Student: The target is thioredoxin domain-containing protein 8 isoform X3, from Diprotodontia.

Target sequence: MQSIKNMREFENFLKNAGSKLVVVDFSAKWCGPCKRIGPVVHEMAMRYENVVFANVDVDVAAEVACSCQVKAMPTFQMYKESRKVNEYIEWEQPGGY

Starting nanobody: EVQLVESGGGLVQAGGSLGLSCSASGLTFIIFLMGWYRQAPGKQREFVARISIGGLTNYADTVKGRFTISRDNAKNTVYLQMNSLKPEDTAVYYCSSSTLPGETYWGQGTLVTVSS

In silico complex, binder last:
């Protein structure tokens, strides 16, 4: 699993993924749900040859989290060809999807 | 492409219990959300329950305390345990899953009939 530390690493990771789906896990060490859920998503992503996975610790790479407009944790953002194509936020959302 | 196969539907008396399951197969995608909807004759399809990959659950008010959703991520399988069933729970129950932007997959449905 690639750990992204700054915007340059983030941009390079997206560029180097080519046509693969990129799953970015935005997390923090103090985030209990992040510790439980991140490994599950990573393991599932490893089952797919056309999927690559990266982690962003929002305390280490705050500029990346801010630039990606991360509001809650854990947040998973999916990218194709350096464009965000989906976002999943593991947060209680009554009536929402 | 994800294929959803439901099972567990049938006839049950009011006050009884029934367990539904739904297995996802096909193309290899991460399934972040799995859930259940139902449609009674002459009514619109309504939300019943959903569960996230991390185990976060949501229920329709009409089923809270009676229905329990769970999932097995290794098997991509979602379950719905229905207790204290009422005649108004009679419907075709549909499994759903969401993987990528705008992609929601539906099963063929399984009929649940609750007799009084």
């Amino acid at each position: 699993m690639q750990s992204i530390k700054n915007m340059r690493e983030f941009e390079n990771f997206l560029k180097n993924a080519g046509s693969k789906l990129v799953v970015v896990d935005f997390s923090a060490k103090w985030c209990g749900p992040c510790k439980r859920i991140g490994p599950v998503v990573h393991e599932m992503a490893m089952r797919y040859e056309n999927v690559v996975f990266a982690n962003v610790d929002v305390d280490v790479a705050a500029e990346v989290a801010c630039s990606c407009q991360v509001k809650a944790m854990p947040t998973f953002q999916m990218y194709k060809e350096s464009r965000k194509v989906n976002e999943y936020i593991e947060w209680e959302q009554p009536g929402g999807y | 492409e994800v294929q959803l196969v439901e099972s567990g539907g049938g006839l049950v008396q009011a006050g009884g219990s029934l367990g539904l399951s739904c297995s996802a197969s096909g193309l290899t995608f991460i399934i972040f959300l799995m859930g259940w909807y139902r449609q009674a004759p002459g009514k619109q399809r309504e939300f019943v329950a959903r569960i996230s990959i991390g185990g976060l659950t949501n229920y329709a008010d009409t089923v809270k305390g009676r229905f329990t959703i769970s999932r097995d991520n290794a098997k991509n399988t979602v379950y719905l345990q229905m207790n204290s069933l009422k005649p108004e729970d009679t419907a075709v129950y549909y499994c759903s899953s969401s993987t990528l932007p705008g992609e929601t997959y539906w099963g063929q449905g399984t009929l649940v009939t609750v007799s009084s």

Tutor: All structures and outcomes here are computed predictions, not laboratory measurements.

Student: Numbering sequentially along each chain, what does Phe29→Ile/Phe32→Tyr do in the nanobody's CDR1?

Tutor: Predicted affinity is lower, and no reliable pose emerges. Phe29 only grazed the target's Tyr48, whereas Phe32 lay against its Val41, Phe76, Met78 and Tyr88. A hydroxyl may be unwelcome in that greasy patch, but either swap could be responsible.

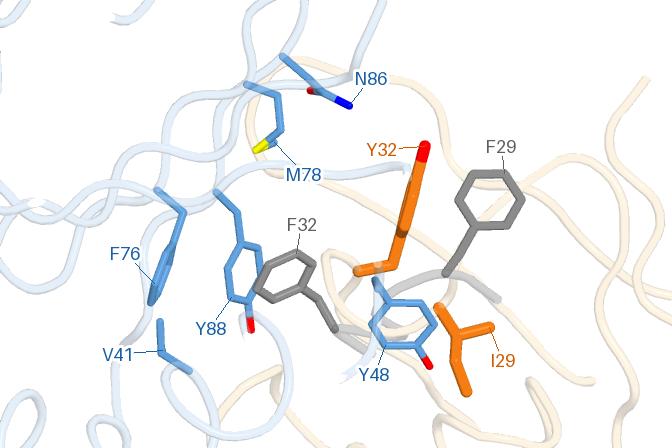
Phe29→Ile/Phe32→Tyr near target Tyr48, Phe76 and Tyr88, with old side chains gray, new ones orange and target residues blue. The close-ups each come from a single predicted structure, whose polar contacts are dashed; the discussion ignores those that don't recur across predictions.

Student: What about Phe32→Ile alone?

Tutor: Predicted affinity increases, making this the working design. Ile32 keeps only the target's Tyr88, but contacts appear elsewhere: Thr28's backbone hydrogen-bonds to target Asn50, Phe29 meets target Val51, and Ile53 reaches target Ile37. The smaller side chain may let the loops settle more closely.

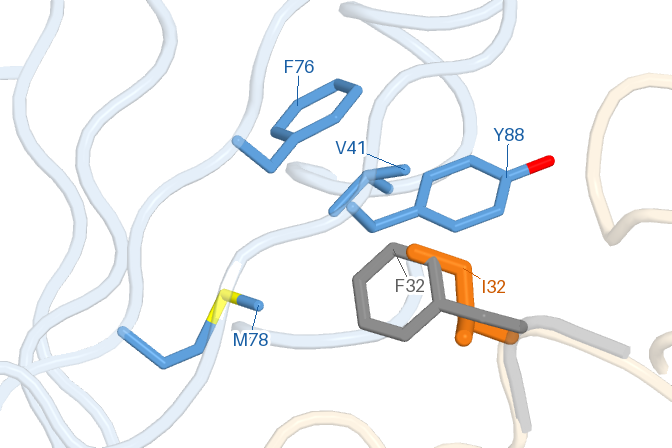
Phe32→Ile with target Val41, Phe76, Met78 and Tyr88.

Student: And Gly102→Gln, in CDR3?

Tutor: It comes out far behind in the prediction, with no dependable pose. Gly102 hardly touched the target's Asn86, so lost contacts explain little. The loop may need glycine's flexibility or small size.

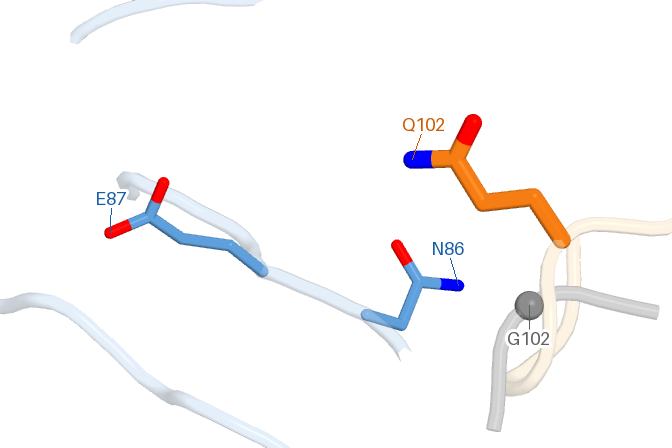
Gly102→Gln beside target Asn86 and Glu87.

Student: How does Thr28→Ile/Leu33→His fare in CDR1?

Tutor: Predicted affinity is much lower, and the model cannot place the binder with confidence. Thr28 bonded to the target's Asn50 through its backbone, which isoleucine could also do in principle. Leu33 rested on target Tyr88, where a more polar histidine may fit poorly, though neither swap is isolated.

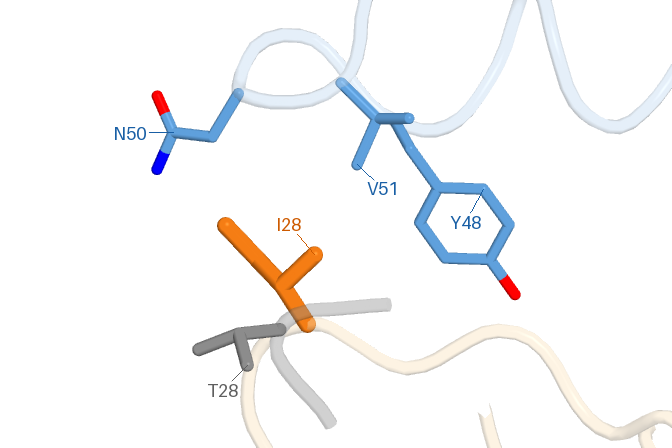
Thr28→Ile near target Tyr48, Asn50 and Val51.

Student: What happens with Leu100→Thr in CDR3?

Tutor: That is predicted to diminish binding sharply, leaving no trustworthy pose. Leu100 nestled against the target's Leu21 and Met78 while its backbone hydrogen-bonded to Asn86. Threonine is shorter and more polar, and probably cannot fill that hydrophobic spot on the target's strands.

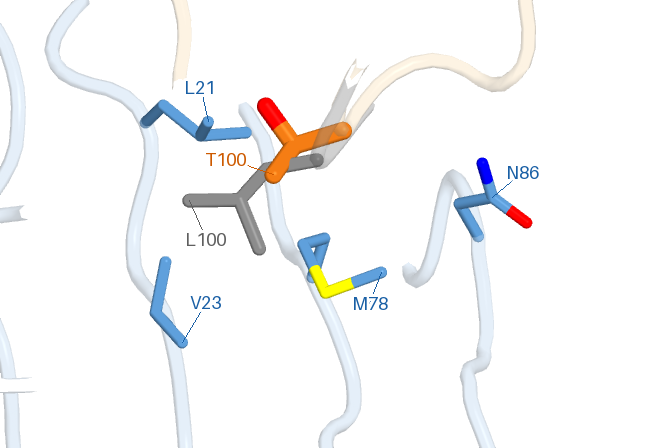
Leu100→Thr with target Leu21, Val23, Met78 and Asn86.

Student: And Leu33→Ile/Leu100→Tyr?

Tutor: Predicted affinity decreases steeply, again without a settled pose. Isoleucine branches closer to the backbone than the leucine that met target Tyr88, and tyrosine brings a bulky ring where Leu100 met target Leu21 and Met78. Either change of shape could spoil the fit.

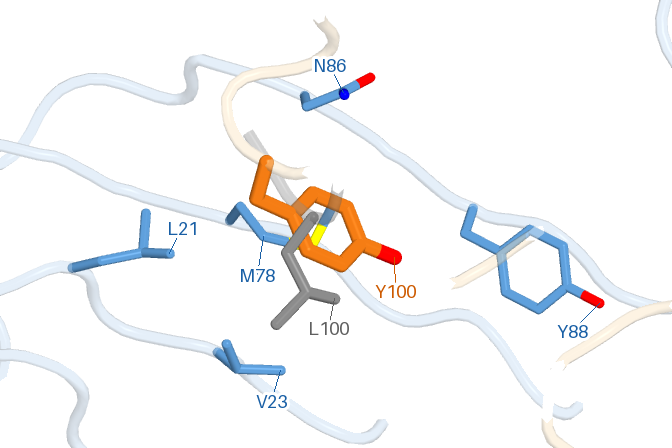
Leu100→Tyr among target Leu21, Val23, Met78 and Tyr88.

Student: What does Ser52→Asn/Pro101→Glu do, in CDR2 and CDR3?

Tutor: The pair comes out ahead in the prediction and joins Ile32 in the working design. Ser52 hydrogen-bonded to the target's Glu90, while Asn52 bonds to its Tyr88. Glu101 retains proline's contact with target Leu21 and adds a salt bridge to Lys80.

Leu100 also picks up target Val23, although Thr28's backbone bond and Phe29's packing are lost. The new polar pairings plausibly help, but neither swap can claim the credit alone.

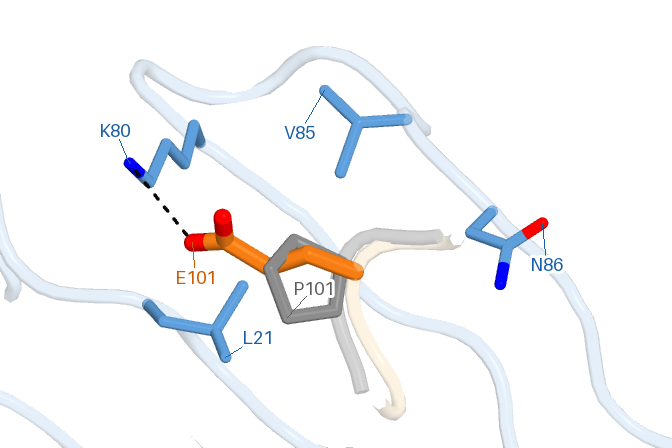
Pro101→Glu with target Leu21, Lys80, Val85 and Asn86.

Student: What about Phe29→Ser in CDR1?

Tutor: It is predicted to boost binding, so Ser29 enters the working design. Phenylalanine was only brushing the target's Tyr48 and Asn50, whereas Ser29 hydrogen-bonds to Tyr48 through its backbone. Shedding an underused ring may let the main chain approach.

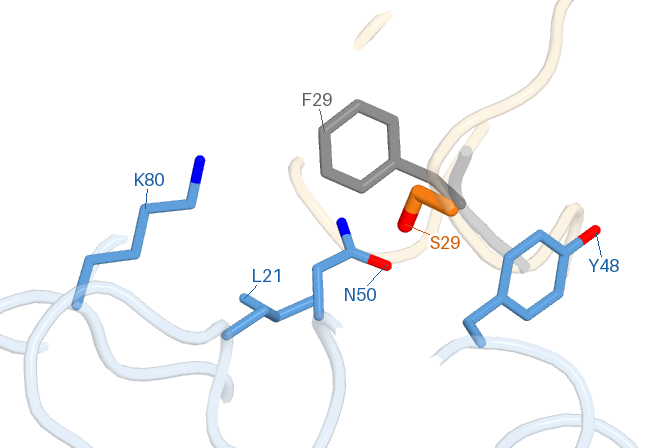
Phe29→Ser near target Tyr48 and Asn50.

Student: How does Ile32→Met/Leu56→Tyr compare?

Tutor: Predicted affinity is lower. Met32 adds the target's Val41, Phe76 and Trp91 to the Tyr88 contact. In CDR2, Leu56 lay on target Glu90 and Trp91, while Tyr56 trades Glu90 for Arg36 and Ile37.

Despite this wider packing and new contacts from CDR3, Ser29 and Asn52 lose their bonds to target Tyr48 and Tyr88. Those losses may outweigh the gains.

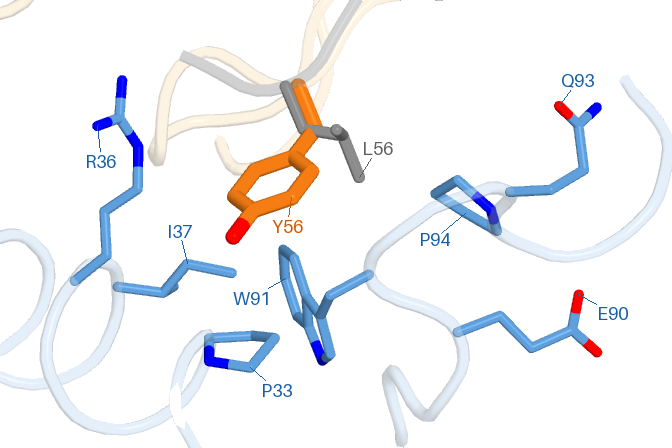
Leu56→Tyr with target Arg36, Ile37, Glu90 and Trp91.

Student: And Thr28→His/Glu101→Asn?

Tutor: This one falls behind in the prediction. Thr28's backbone bond to the target's Asn50, present again in the working design, gives way to a glancing contact between His28 and target Tyr48. Glu101 leaned on target Leu21, but the shorter, uncharged Asn101 only skims Leu21 and Asn86. Both positions loosen, so either may contribute.

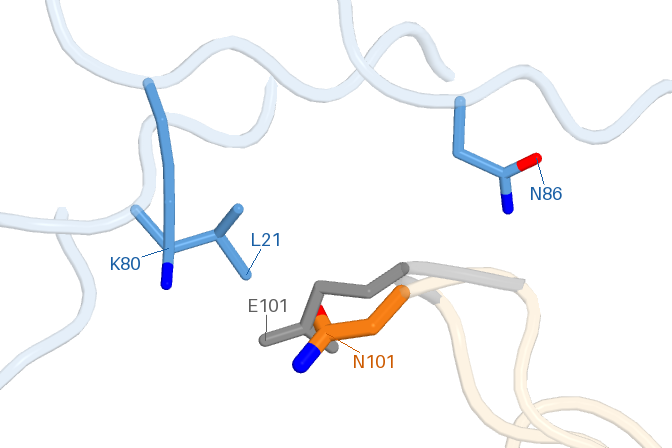
Glu101→Asn near target Leu21, Lys80 and Asn86.

Student: What comes of Leu56→Phe/Leu100→Asn?

Tutor: Predicted affinity is far lower, with no convincing pose. Leu56 sat on the target's Glu90 and Trp91, and Leu100 on its Val23 and Met78. A polar amide at 100 would suit those hydrophobic partners poorly, echoing threonine, though the ring at 56 may also cost something.

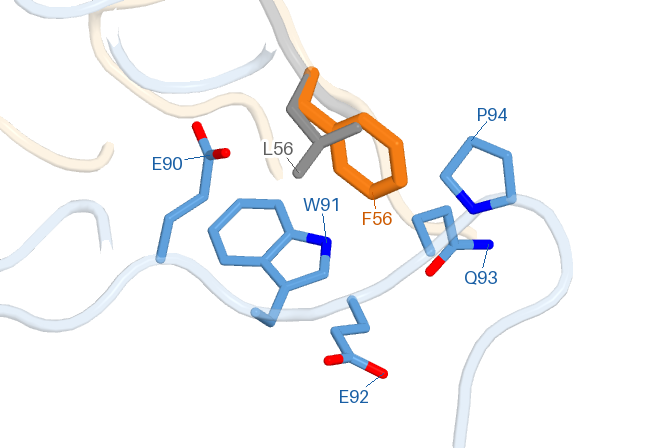
Leu56→Phe, laid onto the earlier design's pose, near target Glu90, Trp91 and Glu92.

Student: What about Ser29→Met?

Tutor: Predicted affinity decreases. The backbone bond to the target's Tyr48 disappears, Met29 finds no lasting partner, and the pose shifts. Ile32 and Leu33 gain packing, but Ile30 leaves target Ala45, Asn52 loses target Tyr88, and Ile53 leaves target Ile37. Position 29 seems to prefer a small side chain.

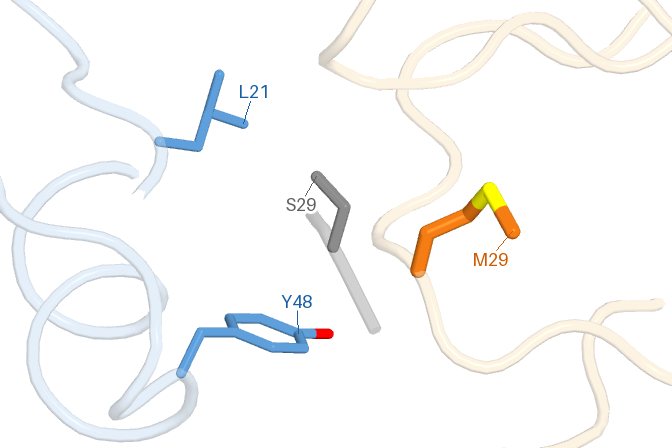
Ser29→Met beside target Leu21 and Tyr48.

Student: And Ile30→Met, also in CDR1?

Tutor: It is predicted to diminish binding greatly. Ile30 covered the target's helical Met44 and Ala45 along with Tyr48, and Met30 misses Ala45. CDR3 gains some contacts, but the Ser29 and Asn52 bonds to target Tyr48 and Tyr88 go, as does Leu56's contact with target Glu90. Compact, branched isoleucine may seat the loop better than flexible methionine.

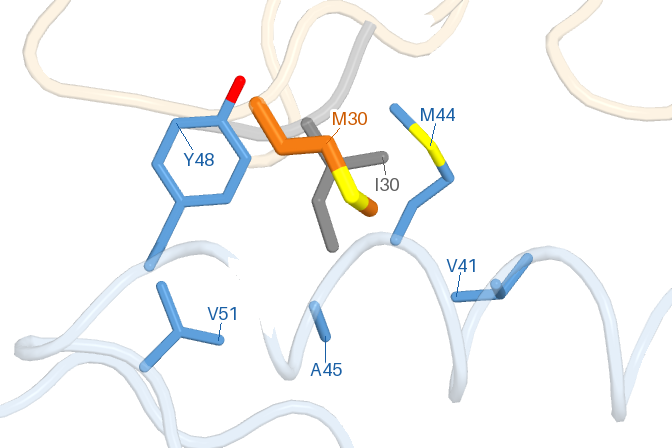
Ile30→Met with target Met44, Ala45 and Tyr48.

Student: How does Ile32→Gln/Leu33→Asn do?

Tutor: It comes out well behind in the prediction. Gln32 still meets the target's Tyr88, but Asn33 gives up leucine's packing on target Trp91 and scarcely reaches Tyr88. Ile53 also loses target Val40. Two amides probably make poor substitutes for hydrocarbon against these aromatic rings, though their effects cannot be separated.

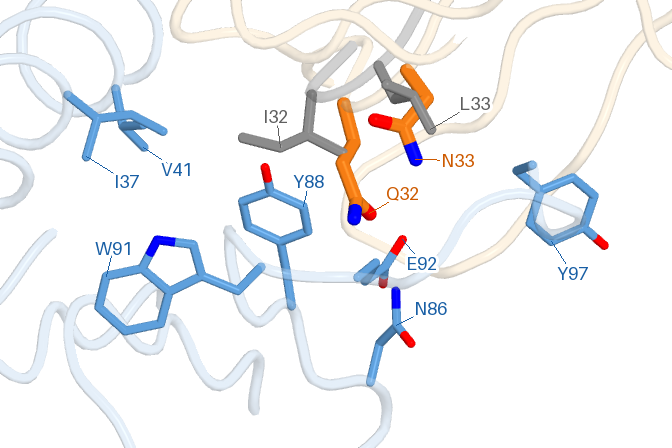
Ile32→Gln/Leu33→Asn near target Tyr88 and Trp91.

Student: What does Ile53→Arg do in CDR2?

Tutor: Predicted affinity drops steeply, and no credible pose remains. Ile53 lay against Ile37, Val40 and Met44 on a target helix. That nonpolar face likely offers nothing to offset burying arginine's charge.

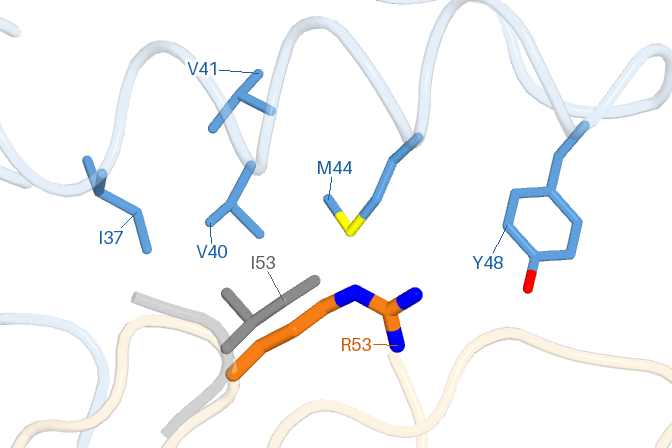
Ile53→Arg with target Ile37, Val40 and Met44.

Student: And Gly102→Arg?

Tutor: Predicted affinity is much lower. Where glycine just brushed the target's Asn86, Arg102 packs against it and hydrogen-bonds to both Asn86 and the backbone of target Glu87. Leu100 and Glu101 gain contacts too, so the contacts do not explain the result. Together with glutamine, it suggests that the loop depends on glycine.

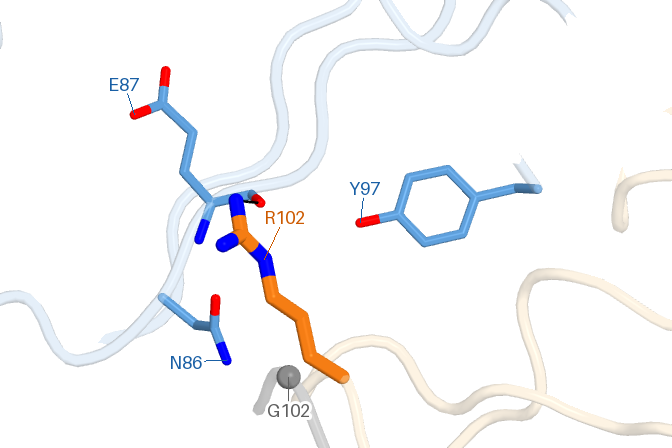
Gly102→Arg beside target Asn86, Glu87 and Tyr97.

Student: Which design is best overall?

Tutor: The one carrying Phe29→Ser/Phe32→Ile/Ser52→Asn/Pro101→Glu. Its predicted affinity is far higher than the starting nanobody's, and its modelled interface is moderately confident.

Final sequence: EVQLVESGGGLVQAGGSLGLSCSASGLTSIIILMGWYRQAPGKQREFVARINIGGLTNYADTVKGRFTISRDNAKNTVYLQMNSLKPEDTAVYYCSSSTLEGETYWGQGTLVTVSS

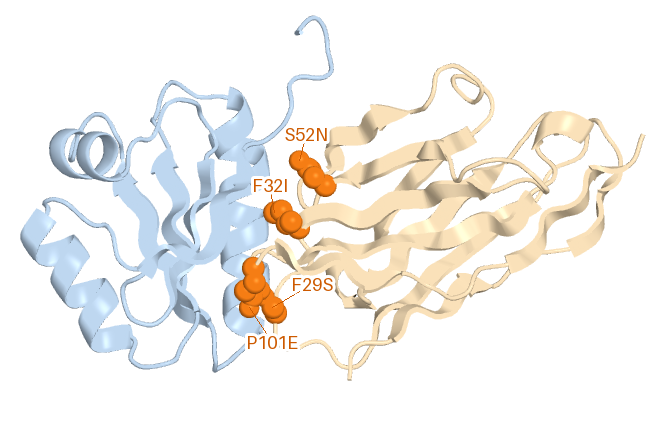
The whole final complex, with the target pale blue, the binder pale orange and side chains that differ from the start as orange spheres.

Student: So what does this target want from a binder?

Tutor: The predictions favor medium-sized aliphatic side chains on its hydrophobic surfaces. The binder's Ile30 and Ile53 cover the helical face from target Ile37 to Ala45, and Leu100 sits on target Val23 and Met78. Ile32 meets target Tyr88, while Leu33 and Leu56 gather around target Trp91.

Around these, they favor a small residue at binder position 29, with the backbone at 28 and 29 bonding to target Asn50 and Tyr48, and glycine at 102. Asn52 and Glu101 are favored as a pair. In the final model, Asn52 bonds to target Tyr88 and Glu90, while Glu101 rests on target Leu21 without the earlier salt bridge.

The predictions argue against polar or charged replacements at binder positions 53 and 100, methionine at 29 or 30, and long side chains at 102, even when they add contacts.